Q: The target is a putative beta-lactamase-inhibitor-like PepSY-like domain-containing protein from Barnesiella sp. WM24: MPSRFLVYCCRTFEPVTLFIVYKNYLLTLDIEDTMKKLQLILPLLLMAAAAGCGDDDDDRPVVADKVFDTALNAKYPGASNVKWEREGSYMVADFYYQSFDMEAWFAGDGDWRQSETDYGPNIQVLPTEVQTAFAASEYASWSVDDAYRYDRPDMTFYVIDIEKVNSRDLQVFYKPDGTLIQAIPDIADITPDTPIPSV

The starting nanobody is: QVQLVETGGGLVQPGGSLKLSCAASGSTSRIKTMGWYRQAPGKQRELVATMSRRGSIESEDSVKGRFTISRDNAKNTVYLQMNSLKPEDTAVYYCNADKTIYPGVGYWGQGTQVTVSS

Modelled complex:
Amino acid sequence: MPSRFLVYCCRTFEPVTLFIVYKNYLLTLDIEDTMKKLQLILPLLLMAAAAGCGDDDDDRPVVADKVFDTALNAKYPGASNVKWEREGSYMVADFYYQSFDMEAWFAGDGDWRQSETDYGPNIQVLPTEVQTAFAASEYASWSVDDAYRYDRPDMTFYVIDIEKVNSRDLQVFYKPDGTLIQAIPDIADITPDTPIPSV
Amino acid sequence: QVQLVETGGGLVQPGGSLKLSCAASGSTSRIKTMGWYRQAPGKQRELVATMSRRGSIESEDSVKGRFTISRDNAKNTVYLQMNSLKPEDTAVYYCNADKTIYPGVGYWGQGTQVTVSS
């Protein structure tokens, strides 16, 4: 049995369609089951390790140095479905941890710089102060697309992605205490180099 | 919400070429991959090619060497250059954009028909 014949099952319509429906169902209907979904939702594409083929094809995932896997496992024991990519001077891991989609950024020596936790659209998991501030804000009637927690070595902040018909989509930034930091167009990723205003 | 708009489909003779385009708009932050899937009549939708935001490519073996995926990061646009087209490439081609590590989930375009026939 050839080990390289990963069943290209991820290219079939039914598994992708079922995952889309299942993910949307879980994110919109039952947040309490989030912790139980870690292994059940994975319509997992097997990521082949680099085989050392020696060609210039970019059809393979980036294979991380051991220092990055060590750093990730130290910070997030039990992280699963890890995919590494290089972004500038950073190595970035996308993974599951404790039922959440996670993204963690590491400097070139494995030094952790930022993590993003994806909570989906249900803001009920955010700090009470953030929920209260959002509900009292001019954005209270906007639809929530997603909510995120960002952790850096020296700060934590939250971002709520929102939309309204005939308006530009926004990212709204809050401190854990509910202080509004900023609201900006929802276009760019938030990286360790993205400045977060002091307020 | 991410909106995906495909263009470039059509009717072409065997051996011909087409270039598909897919532009993403709306909440375009955090898109991790964009790519193309296809569905022939009576068949399941299958992967054609995907590209991560940093250029990592995955593609179906049957299209390697004939199809080339590329991306314009400034426009949030992904392209599929299809050369040496065969009748078996006839399908509806769908654009996909994923914000999670699960490819082929997330947002989908309406599709564009590609027909390879004499």

All structures, and all verdicts on whether binding rises, falls or holds, are computed rather than measured.

With each chain numbered sequentially, the first trial makes the binder mutations R30->N in CDR1, S56->T in CDR2 and I101->Q in CDR3. Do they help or hurt?

A: They are predicted to help, and all three enter the current lead. N30 still lies against target Y148 but gives up arginine's salt bridges to target E116 and D161 and its hydrogen bond to Y150. T56 gains a hydrogen bond to target E85. Q101 keeps isoleucine's packing against target D94 and F95, and its amide bonds to the F95 backbone. The pose shifts, and binder R54 gains a salt bridge to target D94. No single mutation can take the credit.

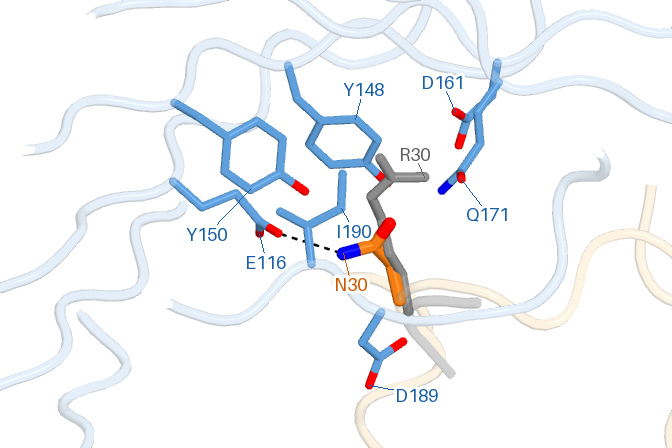
R30->N, old side chain gray and new orange, with target residues including E116, Y148 and D161 in blue. The close-ups each come from a single predicted structure, whose polar contacts are dashed; the discussion ignores those that don't recur across predictions.

Q: Is complex formation favoured or disfavoured by S29->Y in CDR1 with P103->W and Y107->W in CDR3?

A: Strongly disfavoured, in the prediction. No reliable pose emerges. Binder S29 hydrogen-bonds to target Q171 and D186, while the other two positions make no lasting contact. Tyrosine may not fit there, though the tryptophans could also disturb CDR3.

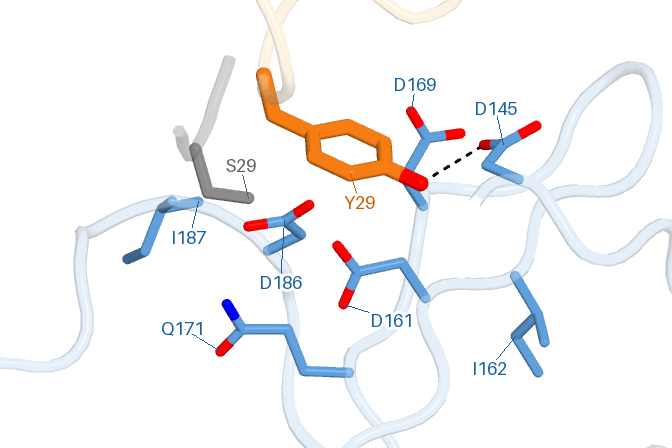
S29->Y with target Q171, D186 and I187.

Q: Does D98->S in CDR3 give the target a stronger partner than the current lead?

A: Yes, a stronger predicted partner, so S98 is carried forward. The pose shifts, but neither residue steadily touches the target, so contacts don't explain the gain. Shedding a negative charge may suit this acidic surface.

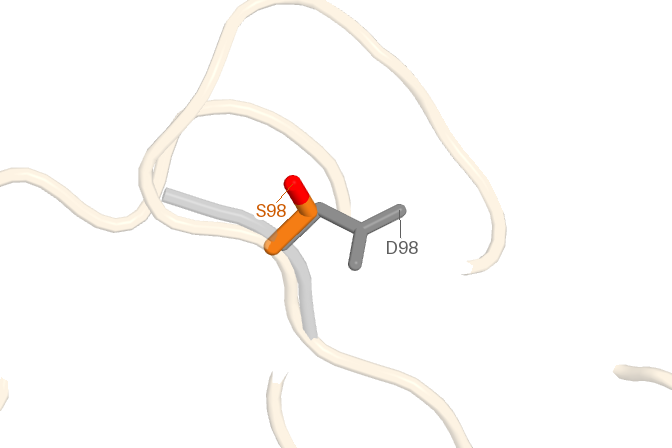
D98->S, the old binder laid onto the new pose, with no target residue close enough to draw.

Q: Does T28->N in CDR1 help or hurt?

A: It hurts predicted binding badly. In the current lead, T28 pairs backbone to backbone with target D186, and its hydroxyl bonds to the backbone of target I187. Asparagine loses both bonds and only grazes target D169 in a shifted pose.

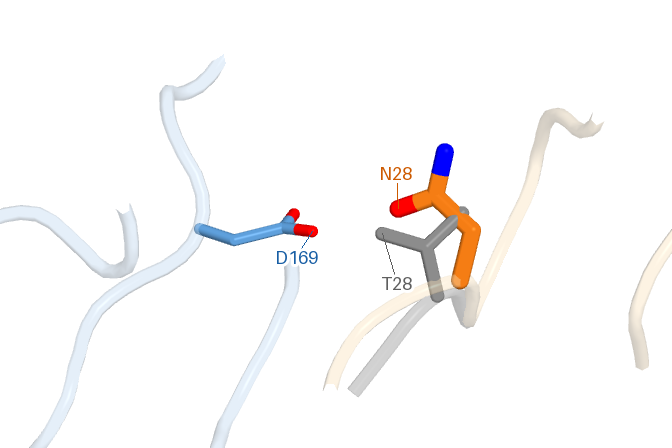
T28->N with target D169, the old binder laid onto the new pose.

Q: Is the complex favoured or disfavoured by Q101->Y?

A: Disfavoured, as modelled. Glutamine rests against target D94 and D101 and bonds to the F95 backbone. Tyrosine, in a shifted pose, lies against target K83 and D94 and bonds to E85 and D94. These contacts apparently don't repay the losses.

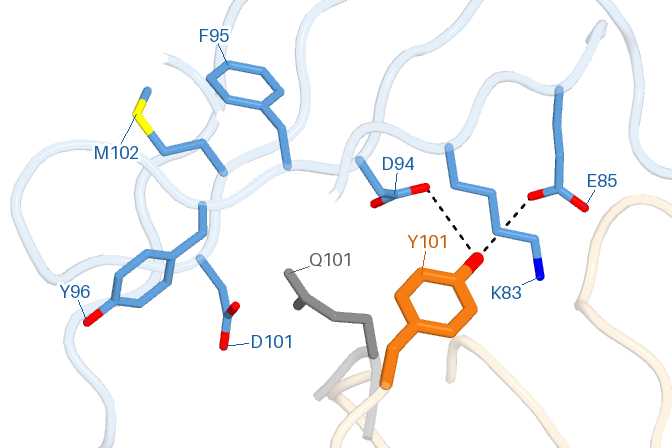
Q101->Y with target K83, E85, D94 and F95.

Q: Do G26->N and K32->N in CDR1, with T56->W, make a stronger partner?

A: No, a far weaker one is predicted, with no dependable pose. The mutations remove the charge that binder K32 offers target D94, E103 and E116, and the T56 hydroxyl that bonds to target E85. Binder G26 has little contact to lose. This trial cannot apportion the blame.

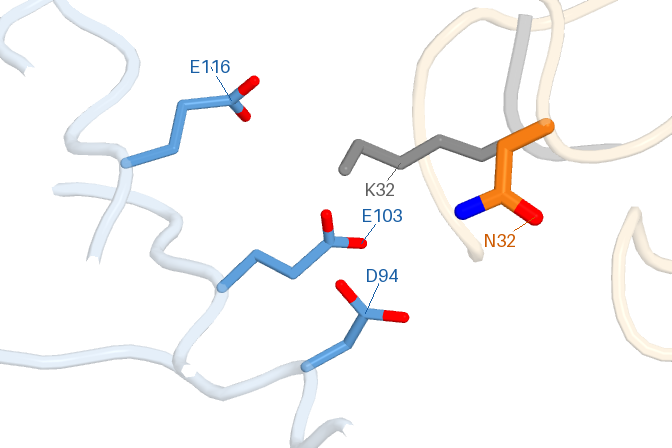
K32->N laid onto the earlier pose, with target D94, E103 and E116.

Q: Does S29->N alone help or hurt?

A: It is expected to hurt greatly. Asparagine still bonds to target D186, but serine's bond to target Q171 and backbone pairing with I187 disappear, and the binder sits differently. Even a modestly larger polar side chain seems too much here.

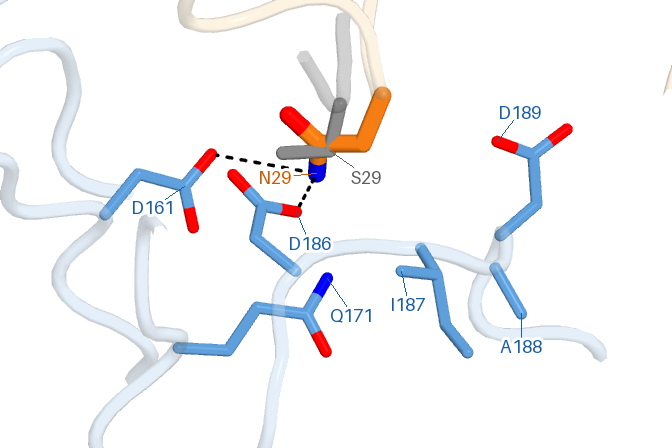
S29->N with target Q171, D186 and I187.

Q: Do S29->R, R53->V in CDR2 and G106->K in CDR3 favour or disfavour the complex?

A: They strongly disfavour it in the prediction. R29 forms salt bridges with target D161, D186 and D189, and K106 touches target Y25. However, V53 loses arginine's bridges to target E103 and D189, and CDR1 loses its backbone pairing with target D186 and I187. New salt bridges need not make a better interface.

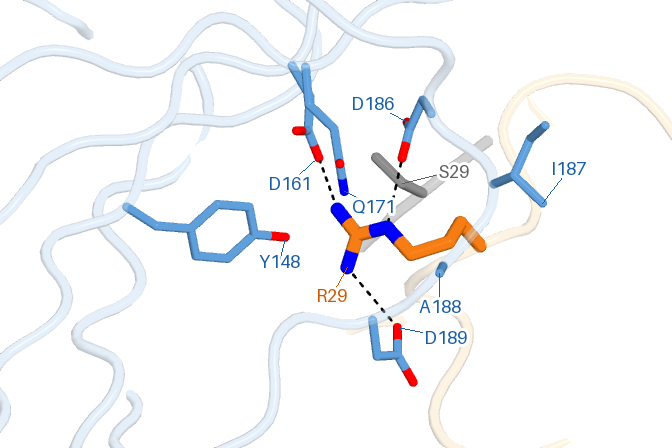
S29->R with target D161, D186 and D189.

Q: Does the target get a stronger partner from E58->K in CDR2 with Q101->R and Y102->S in CDR3?

A: No, a much weaker one, as computed. K58 gains a salt bridge to target E85, R101 bridges to target E87, E103 and D189, and S102 bonds to target D94. But the pose is different, and glutamine's bond to target F95 is gone. R101 may compete with binder R53 and R54, which use those same acids in the current lead.

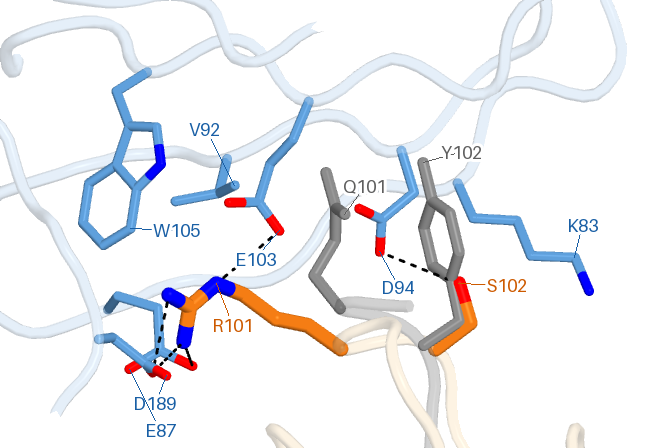
Q101->R and Y102->S with target E87, D94, E103 and D189, the old binder laid onto the new pose.

Q: Does Q101->D help or hurt?

A: It hurts severely in the prediction, which cannot place the binder with confidence. Aspartate is shorter than glutamine, so it may miss the target's F95 backbone, and its charge probably repels target D94 and D101.

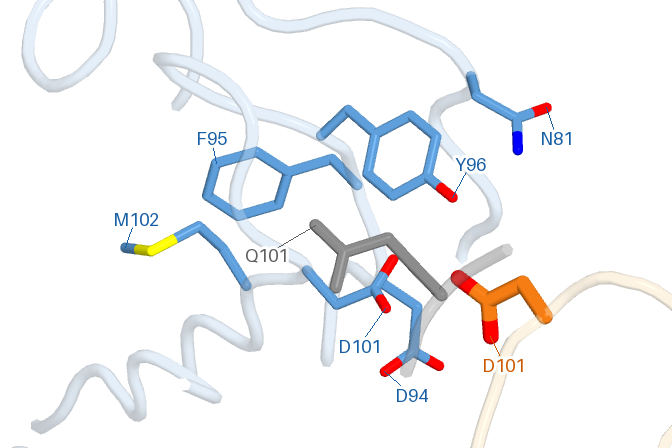
Q101->D with target D94, F95 and D101.

Q: Is binding favoured or disfavoured by R53->I, E58->P and P103->S?

A: Predicted binding is heavily disfavoured, with no trustworthy pose. Of these binder positions, only R53 has steady contacts, its bridges to target E103 and D189. Losing them is a plausible cause, though the proline changes could also reshape the backbone.

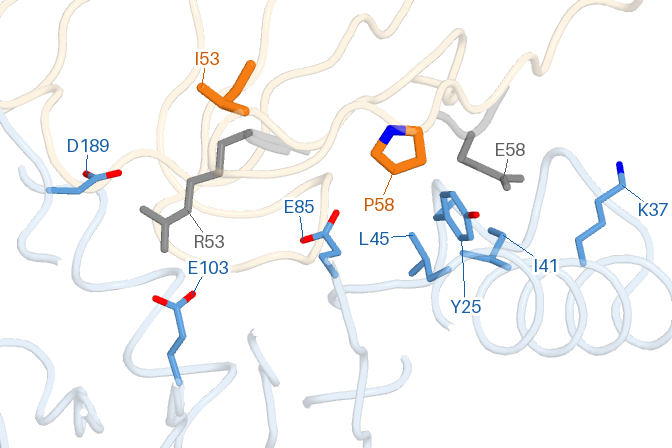
R53->I and E58->P laid onto the earlier pose, with target residues including E85, E103 and D189.

Q: Do N30->D, S52->D in CDR2 and Y102->K yield a stronger partner?

A: No, a far weaker one is expected, and its placement is uncertain. Binder N30 and S52 hydrogen-bond to target Y148 and E85 respectively, while Y102 only brushes the surface. The aspartates probably meet repulsion from nearby target acids, but neither is tested alone.

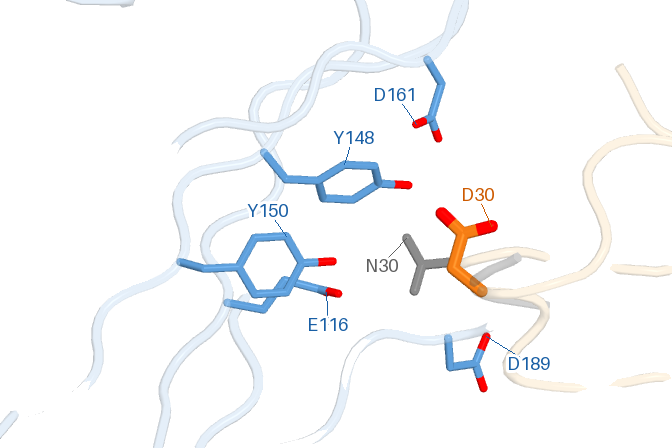
N30->D laid onto the earlier pose, with target Y148, D161 and D189.

Q: Does T28->I help or hurt?

A: It hurts modelled binding greatly. Isoleucine is branched like threonine but lacks the hydroxyl, and it scarcely reaches target D186 and I187. Binder S29 also loses its backbone pairing with target I187. Since asparagine fares badly too, a precisely placed hydroxyl seems to matter more than shape or polarity alone.

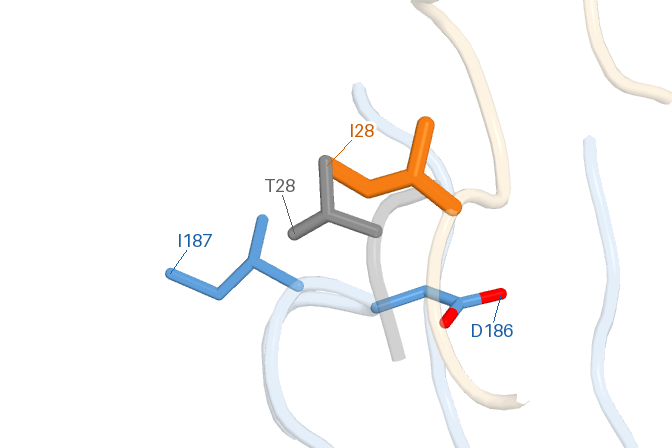
T28->I with target D186 and I187.

Q: Is complex formation favoured or disfavoured by R54->K in CDR2?

A: Strongly disfavoured, as computed, and no convincing pose remains. R54 lies against target E85, E87 and V92 and forms salt bridges with E85, E87, D94 and E103. Lysine keeps the charge, but its single amino group probably cannot span these acids as arginine's broad guanidinium does.

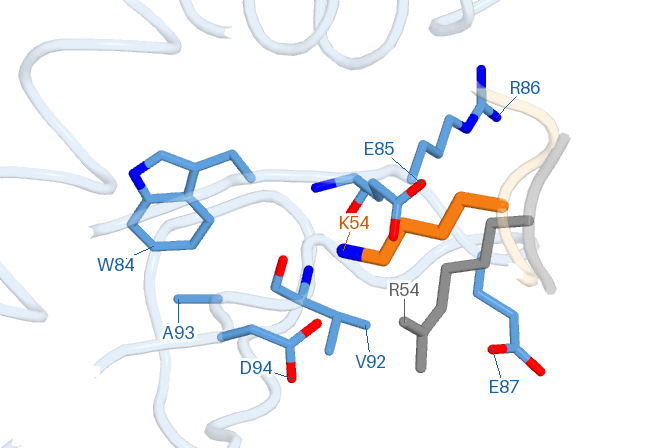
R54->K laid onto the earlier pose, with target E85, E87, V92 and D94.

Q: Does G26->W make a stronger partner?

A: No, a much weaker predicted one. Glycine skims target D169 and D186, and tryptophan merely skims E163 and D169 in a different pose. These contacts explain little; the loop may need glycine's small size or flexibility.

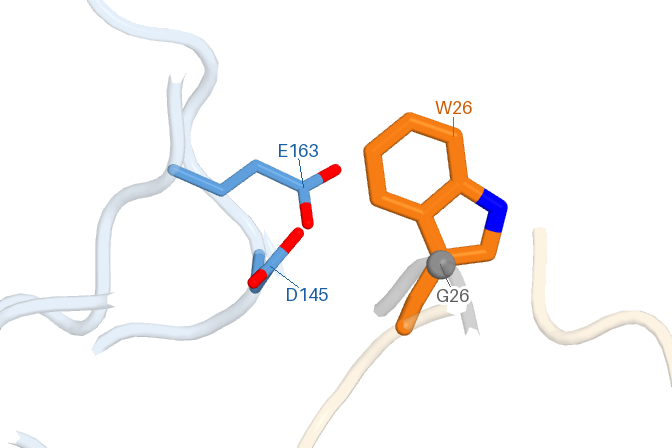
G26->W with target D145 and E163, the old binder laid onto the new pose.

Q: Does K32->N by itself help or hurt?

A: It is predicted to hurt badly, leaving no reliable pose. Short, neutral asparagine cannot replace lysine's bridges to target D94, E103 and E116. This could account for the earlier result with G26->N and T56->W, without showing that those two are harmless.

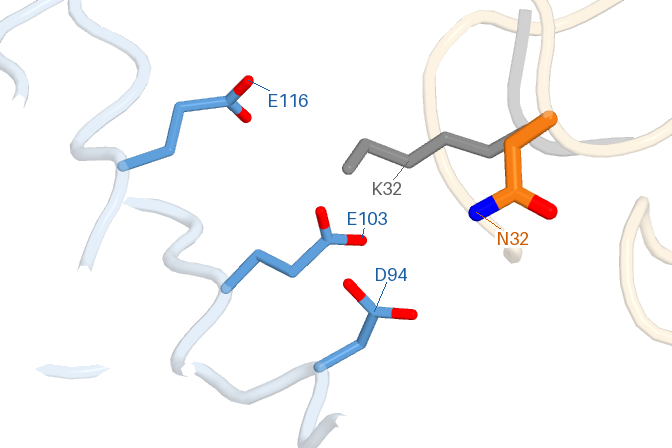
K32->N laid onto the earlier pose, with target D94, E103 and E116.

Q: Does N30->I favour or disfavour the complex?

A: It sharply disfavours it in the prediction. N30 packs against and hydrogen-bonds to target Y148, and its backbone bonds to target D189. Isoleucine only grazes target D145 and D146 in a different pose, suggesting that this site prefers a side chain able to donate hydrogen bonds.

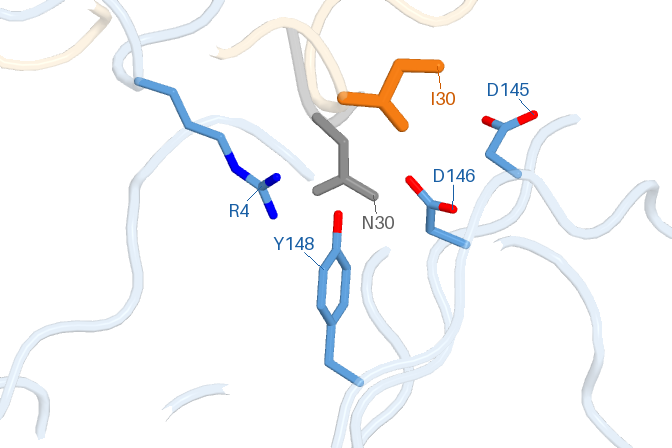
N30->I with target D145, D146 and Y148, the old binder laid onto the new pose.

Q: Which design is best overall?

A: The one carrying R30->N, S56->T, D98->S and I101->Q: QVQLVETGGGLVQPGGSLKLSCAASGSTSNIKTMGWYRQAPGKQRELVATMSRRGTIESEDSVKGRFTISRDNAKNTVYLQMNSLKPEDTAVYYCNASKTQYPGVGYWGQGTQVTVSS

It is predicted to bind far better than the starting design, with moderate confidence in its interface.

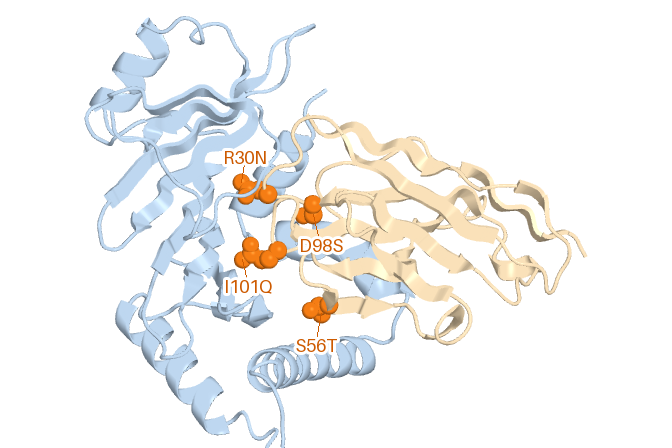
The final complex, target pale blue and binder pale orange, with side chains that differ from the start as orange spheres.

Q: What does this target want from a binder?

A: The predictions favour well-placed positive charges against its acidic strands: lysine at binder position 32, arginine rather than lysine at 54, and probably arginine at 53, which changes only alongside other positions. In CDR1 they favour glycine at 26, the small hydroxyl residues T28 and S29 along target D186 and I187, and asparagine at 30 against target Y148. Binder S52 and T56 offer hydroxyls to target E85, while neutral glutamine at 101 reaches the target's F95 backbone. Away from direct contact, serine is preferred to aspartate at binder position 98.

The predictions argue against adding acids to the binding face, enlarging the small CDR1 residues, and trading backbone hydrogen bonds for new side-chain contacts, even salt bridges.